The target is an Asp23/Gls24 family envelope stress response protein from Actinomycetes. Its site is a largely helical surface, bordered by strand residues, where small and aliphatic side chains lie among charged ones.

Target sequence: MSSHAGSADTDADLIAARVLAVPGVAGLHGGEFGEVATYLPGRRVLGVRLTDPGCAVHIVVAYPNNVVDVADAVHRAVAPLIAGPVTVTVEDVADSTAAAPADTLEGTSR

The binder is a nanobody, with this starting sequence: QVQLQESGGGLVQAGGSLRLSCAASGSISSSAFMGWYRQAPGKQREFVAISYSGRTEYAGSVKGRFTISRDNAKNTVYLQMNSLEPEDTAVYYCNVVQDYQPYWGQGTQVTVSA

Here is the predicted structure of the unmutated complex.
Amino acid sequence: MSSHAGSADTDADLIAARVLAVPGVAGLHGGEFGEVATYLPGRRVLGVRLTDPGCAVHIVVAYPNNVVDVADAVHRAVAPLIAGPVTVTVEDVADSTAAAPADTLEGTSR
Amino acid sequence: QVQLQESGGGLVQAGGSLRLSCAASGSISSSAFMGWYRQAPGKQREFVAISYSGRTEYAGSVKGRFTISRDNAKNTVYLQMNSLEPEDTAVYYCNVVQDYQPYWGQGTQVTVSA
Repeated sequence: MSSHAGSADTDADLIAARVLAVPGVAGLHGGEFGEVATYLPGRRVLGVRLTDPGCAVHIVVAYPNNVVDVADAVHRAVAPLIAGPVTVTVEDVADSTAAAPADTLEGTSR
Repeated sequence: QVQLQESGGGLVQAGGSLRLSCAASGSISSSAFMGWYRQAPGKQREFVAISYSGRTEYAGSVKGRFTISRDNAKNTVYLQMNSLEPEDTAVYYCNVVQDYQPYWGQGTQVTVSA
């Protein structure tokens, strides 16, 4: 009997949405192999792992934001959504130029 | 790609009501998160309300006074704001999160005079 009371299924999705709305968050980060995730029927929520109790949230911070300040804001956003401890891990800091998908800058010698 | 346009802001006296709208362009899943945030001058943007898969959540400071709703046929989310207080004065931003991608509107000003 794996019937979850709607809250378990939606906690990871709600957490992800609230995290992605925090200023300075460039994205969620599922770990190098996708190991930080919550698995749901037919899909997964990368960067949010329910740890029963609590959860772990892994993020990428957008430069030039202060990583401690962004992580604190993420913690404040997530804490009311779930019982138990919340951990926030910053996996990377994204530069706006480094985040560009096309890093094929040609023709420029230095 | 989702573009959002807020409307319905304005000046209102304390105790009054206002209804904000946010129209989304593009395809919005019924399971997408649609919500409202606000930013008062000199303060950080803060959560107001969110709607997802038939559920709603509210910031404690607005619970009971504000109601979020959505019309999926029009790709529109609404915020009904009742019993407005001067502390509700802010720029209100529409937010959509779909496929782990956040989208933001440009904001609409709400000013509540004493």

Numbering is sequential along each chain and follows no antibody scheme. All structures and effects on binding are computed estimates, plausible perhaps, but never measured.

At the outset, the binder's F33 in CDR1 lies across target D13, L14 and A17. In CDR2, I50 and E57 meet target L14, while Y52 and R55 hydrogen-bond to target D13 and T10, respectively. In CDR3, V97 covers target A17, and Y100 reaches target L20 and V45. From the framework, Y37 and W104 rest on target A21, and F47 on target R18. Each step alters the parent sequence, the best design so far, which is replaced only when a variant ranks higher.

## Step 1: Positions 50, 57 and 97

I50T+E57D+V97I is predicted to bind more tightly and becomes the parent sequence. The binder shifts, and T50 only grazes target L14. D57 exchanges the glutamate's contact with that leucine for a salt bridge to target R18, while I97, larger by one carbon, reaches target L20 as well as A17. Charge pairing and fuller nonpolar contact may both help, but their contributions are not separated here.

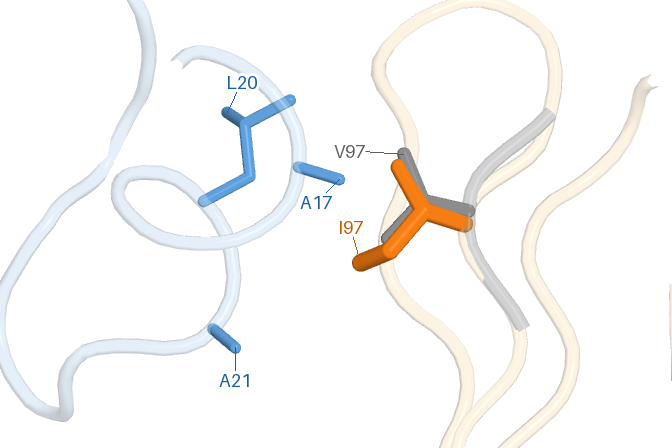
V97I beside target A17, L20 and A21, with the old side chain gray, the new one orange and target residues blue. The close-ups each come from a single predicted structure, whose polar contacts are dashed; a bond that most other predictions lack is treated as absent in the text.

## Step 2: Histidine at 58

Y58H is predicted to be neutral, so the parent sequence stands. Neither ring at this CDR2 position makes lasting contact with the target, which probably explains the indifference.

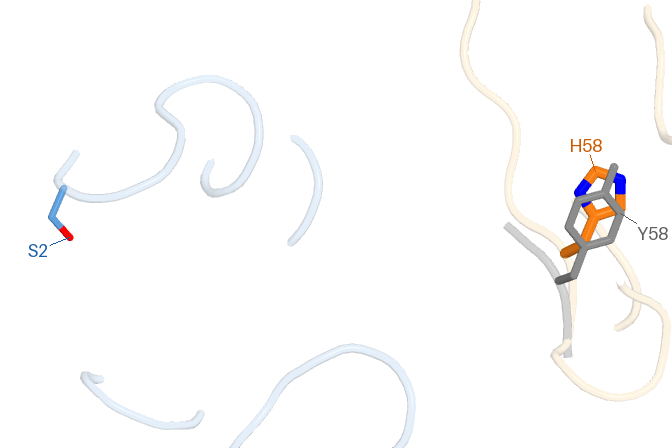
Y58H, shown with target S2.

## Step 3: Positions 33, 52 and 55

F33W+Y52N+R55K ranks lower. In a shifted pose, W33 still covers target D13, L14 and A17. N52 gives up the tyrosine's contacts with target T10 and L14, and K55 loses the arginine's faint touch on target A5, S7 and T10. The bulkier ring or the thinner CDR2 contact could be responsible; no single substitution can be blamed.

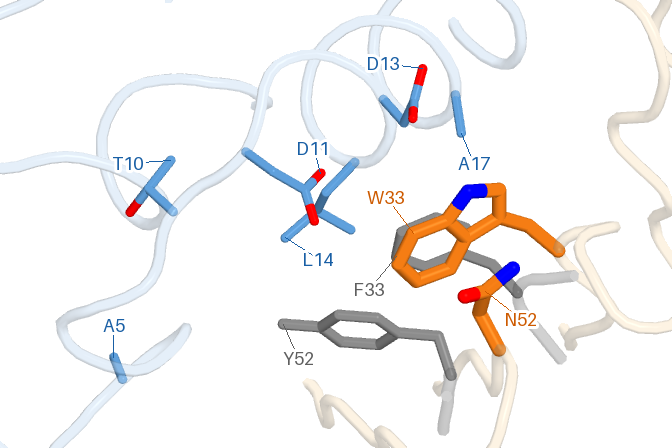
F33W and Y52N, with target residues including T10, D13, L14 and A17.

## Step 4: Arginine at 58

Y58R ranks about level with the parent sequence and is not kept. Like tyrosine, arginine finds no stable partner on the target, so its positive charge appears to add nothing.

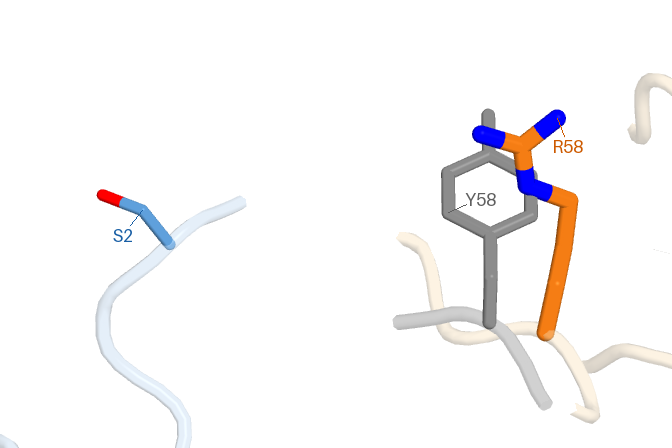
Y58R, shown with target S2.

## Step 5: Leucine at 97

I97L is predicted to weaken binding greatly. Both isomers contact target A17 and L20, so the contacts alone do not explain the loss. Isoleucine branches closer to the backbone, and that shape may fit this surface or support CDR3 better.

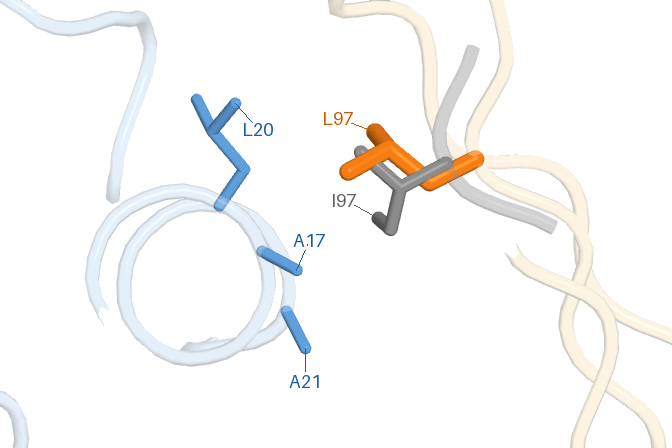
I97L beside target A17, L20 and A21.

## Step 6: Positions 32, 33 and 50

A32S+F33H+T50I is predicted to be strongly deleterious. Position 32 has no steady partner before or after. As the binder shifts, the more polar H33 keeps target A17 but loses D13 and L14, while I50 merely brushes target L14, A17 and R18. Reduced coverage of the helix is a plausible cause, though the substitutions are confounded.

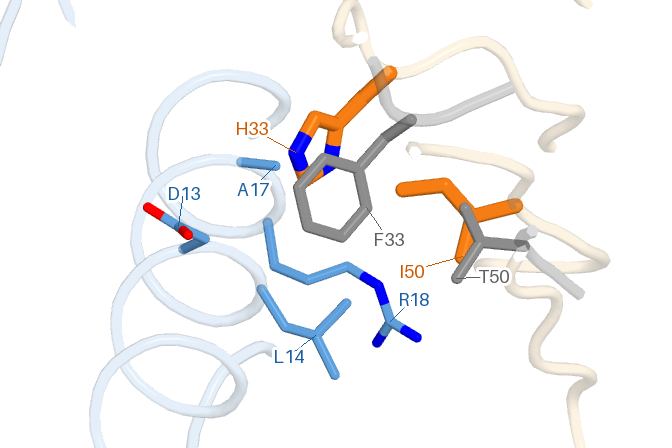
F33H and T50I, with target D13, L14, A17 and R18.

## Step 7: Leucine at 33

F33L ranks far lower. Leucine retains target A17 but lacks the ring's reach to D13 and L14. The binder moves, and its D57 parts from target R18. New links form, a hydrogen bond from binder Y52 to target D13 and a salt bridge from binder R55 to target D11, yet they do not compensate. Hydrophobicity alone seems insufficient at position 33.

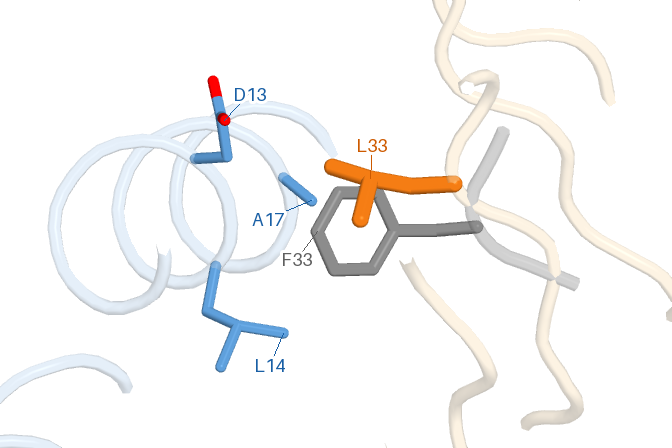
F33L beside target D13, L14 and A17.

## Step 8: Positions 33, 52 and 100

F33E+Y52T+Y100M is predicted to be severely damaging. The variant cannot be placed reliably, so its contacts are unknown. It removes rings that meet target T10, D13, L14, A17 and L20 in the parent sequence, and E33 would bring a possibly repulsive charge near target D13.

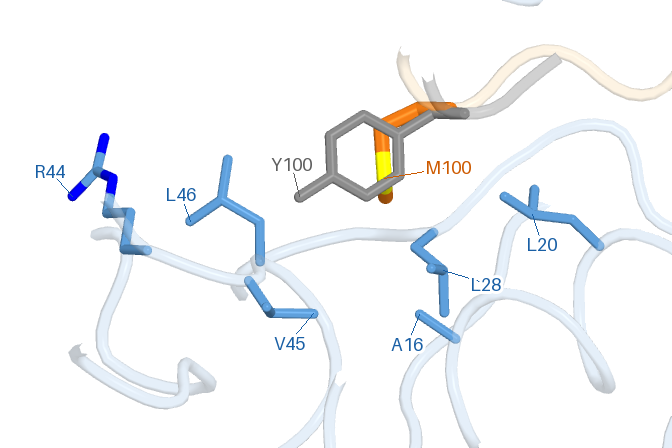
Y100M, with target residues including L20, L28 and V45.

## Step 9: Alanine at 52

Y52A is predicted to be tolerated, without displacing the parent sequence. The ring's contacts with target T10 and L14 disappear and the pose changes. Binder D57 loses its salt bridge to target R18, while binder R55 gains one to target D11, perhaps offsetting the losses. The tyrosine thus appears dispensable in this setting.

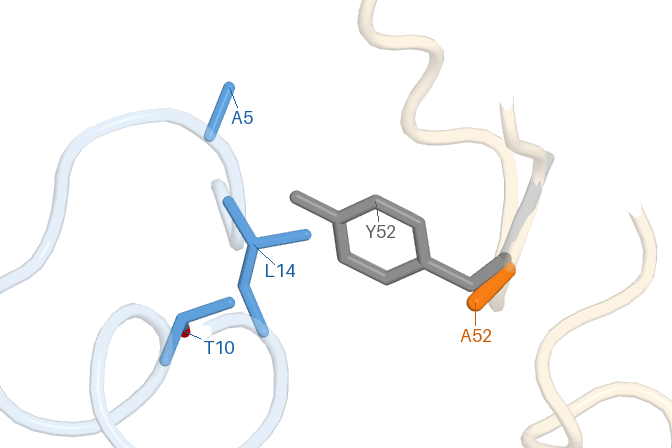
Y52A, with target A5, T10 and L14.

## Step 10: Glycine at 57

With D57G, the nanobody is predicted to bind much more weakly, and no dependable pose emerges. Glycine removes the carboxylate that pairs with target R18 and may also loosen CDR2. Since Y52A loses the same salt bridge at little cost, the aspartate may contribute more than that pairing alone.

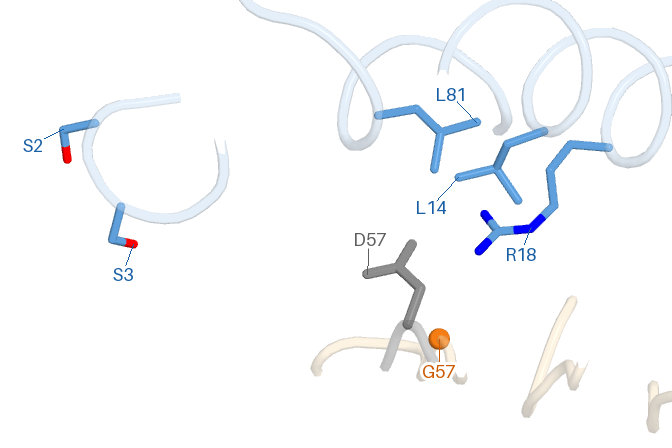
D57G, with target residues including L14, R18 and L81.

## Step 11: Phenylalanine at 100

Y100F leaves predicted binding essentially unchanged and is not adopted. The ring stays against target L20 and, in a shifted pose, also meets V45. The hydroxyl seems unnecessary beside these aliphatic residues.

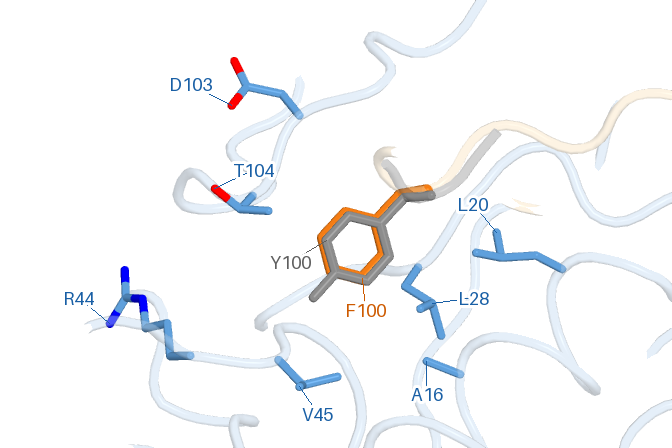
Y100F, with target residues including L20, L28 and V45.

## Step 12: Phenylalanine at 52

Y52F is predicted to weaken binding. The ring keeps target T10 but trades L14 for D13. Given that alanine is tolerated, the missing hydroxyl cannot be the whole explanation; a wholly nonpolar ring against the target's aspartate may be less favorable than no ring at all.

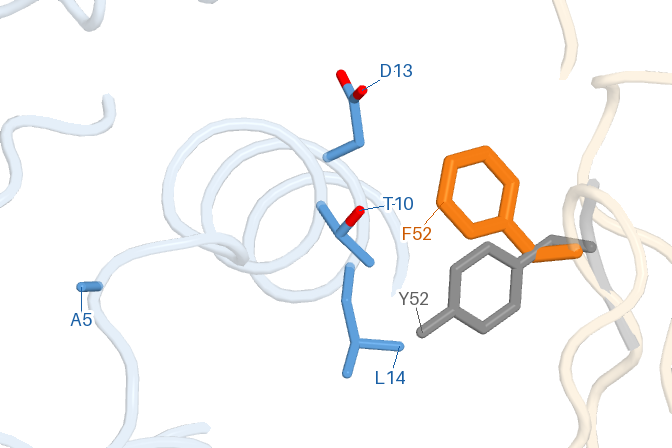
Y52F, with target A5, T10, D13 and L14.

## Step 13: Positions 52, 58 and 97

Y52E+Y58F+I97F ranks far lower and yields no trustworthy placement. Phenylalanine may be too bulky where I97 meets target A17 and L20, and E52 could be repelled by target D13. Position 58, so far indifferent, is a less likely culprit.

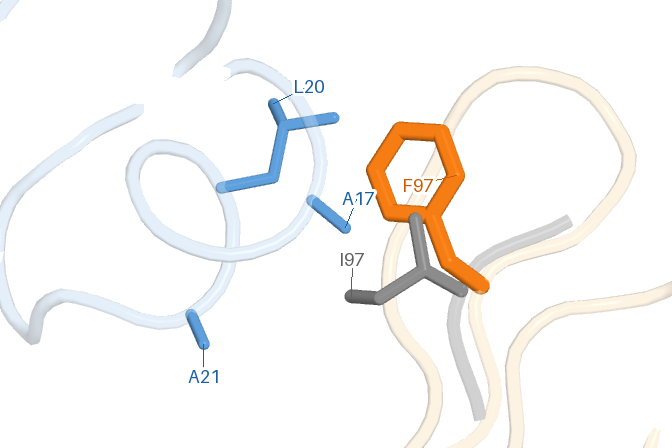
I97F, with the variant laid onto the parent sequence's pose beside target A17, L20 and A21.

## Step 14: Tryptophan at 55

R55W is predicted to be deleterious. Where arginine skims target A5, S7 and T10, tryptophan settles against target H4. Binder Y52 meanwhile leaves target L14 to contact and hydrogen-bond with D13. Contact near the target's N terminus may be a poor exchange for coverage of its helical leucine.

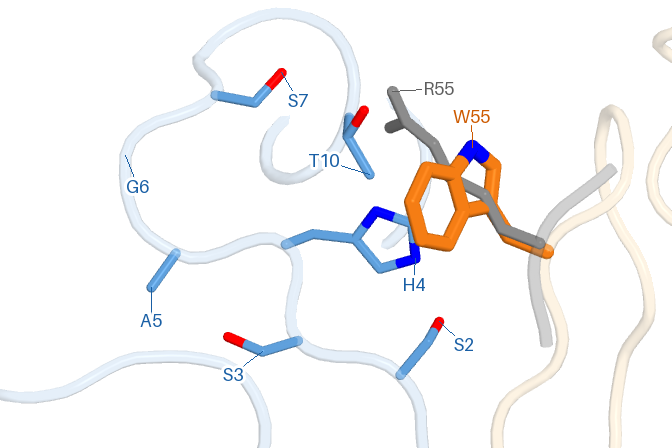
R55W, with target residues including H4, A5, S7 and T10.

## Step 15: Isoleucine at 33

Much weaker binding is predicted for F33I. Like leucine, isoleucine holds target A17 but loses D13 and L14. The binder shifts, bringing its R55 onto target L14 and breaking the salt bridge from its D57 to target R18. The repeated pattern suggests that the flat phenyl ring helps set the binder's orientation.

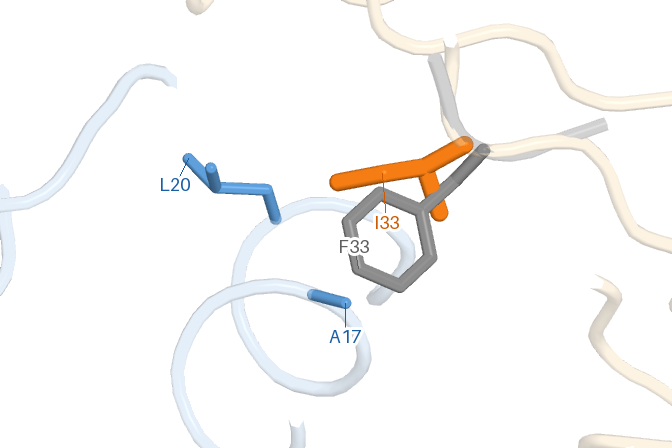
F33I, with the old binder laid onto the new pose beside target A17 and L20.

## Step 16: Positions 33, 58 and 102

F33Y+Y58Q+P102W is predicted to be highly damaging, leaving no credible complex to inspect. Y33 adds a hydroxyl where phenylalanine already lies against the target helix, and W102 puts a large ring in CDR3 where proline scarcely reaches target L20. Either could disturb the fit, but neither is tested alone.

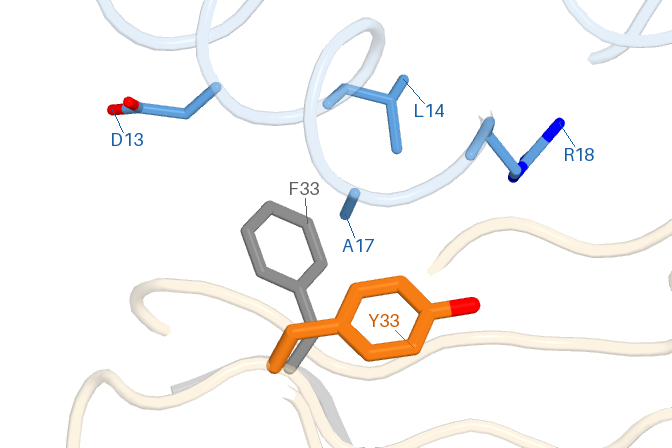
F33Y, with the variant laid onto the parent sequence's pose beside target D13, L14, A17 and R18.

## Step 17: Positions 58, 97 and 100

Y58I+I97L+Y100F ranks much lower. The pose shifts, but I58 remains unengaged, L97 still meets target A17 and L20, and F100 adds target V45 to L20. I97L is the likeliest cause, since alone it gives a large predicted loss, whereas Y100F alone is neutral.

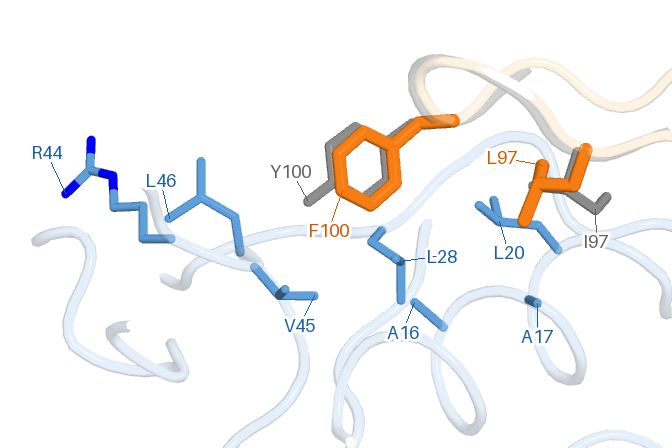
Y100F and I97L, with target residues including A17, L20 and V45.

## Step 18: Lysine at 55

R55K is predicted to strengthen binding and is carried forward into the parent sequence. Lysine keeps the positive charge but drops the glancing contacts with target A5, S7 and T10, and has no steady partner itself. Binder D57 now lies against target L14 while still pairing with R18, so the benefit may be indirect. The loss in step 3 therefore probably involves the other substitutions made there.

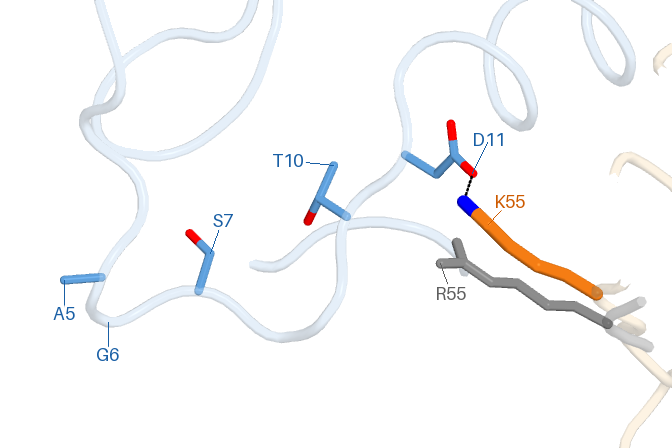
R55K, with target residues including A5, S7, T10 and D11.

## Step 19: Leucine at 50

T50L is predicted to be strongly deleterious. Threonine lightly touches target L14, and leucine achieves only marginal contact with L14 and R18. The binder shifts, and its D57 loses contact with target L14. The larger side chain may crowd its neighbors without gaining useful packing.

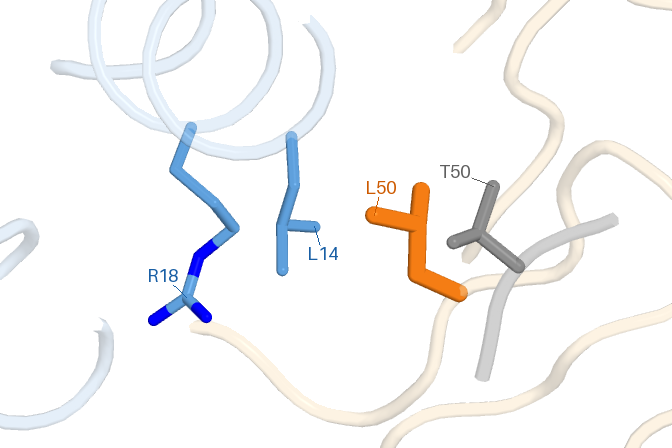
T50L beside target L14 and R18.

## The resulting design

The best design overall is I50T+R55K+E57D+V97I, from step 18. It is predicted to bind more tightly than the starting nanobody, and its interface is modelled with confidence.

Final sequence: QVQLQESGGGLVQAGGSLRLSCAASGSISSSAFMGWYRQAPGKQREFVATSYSGKTDYAGSVKGRFTISRDNAKNTVYLQMNSLEPEDTAVYYCNVIQDYQPYWGQGTQVTVSA

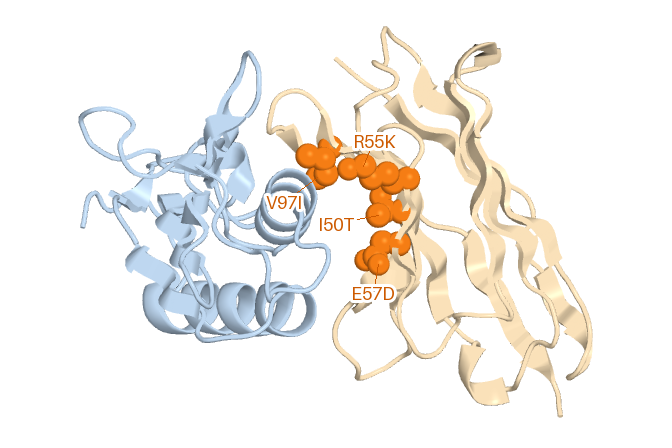
The whole final complex, with the target pale blue, the binder pale orange and the side chains that differ from the start as orange spheres.

## What the target asks of a binder

The predictions favor closely fitted nonpolar contact along target L14, A17, L20 and A21, with an acidic partner for R18. On the binder, this means phenylalanine at 33, isoleucine at 97 and aspartate at 57. Either tyrosine or phenylalanine serves at 100, against target L20. Framework Y37 and W104 continue to cover target A21, and F47 target R18, although these binder positions are never varied.

Around that core, the predictions favor a small threonine at binder position 50 and lysine at 55. Position 58 accepts histidine or arginine, and 52 accepts alanine but fares worse with phenylalanine. The predictions disfavor leucine or isoleucine at 33, leucine at 50 or 97, tryptophan at 55 and glycine at 57. Against this helix, the shape of a side chain appears to matter more than its hydrophobicity alone.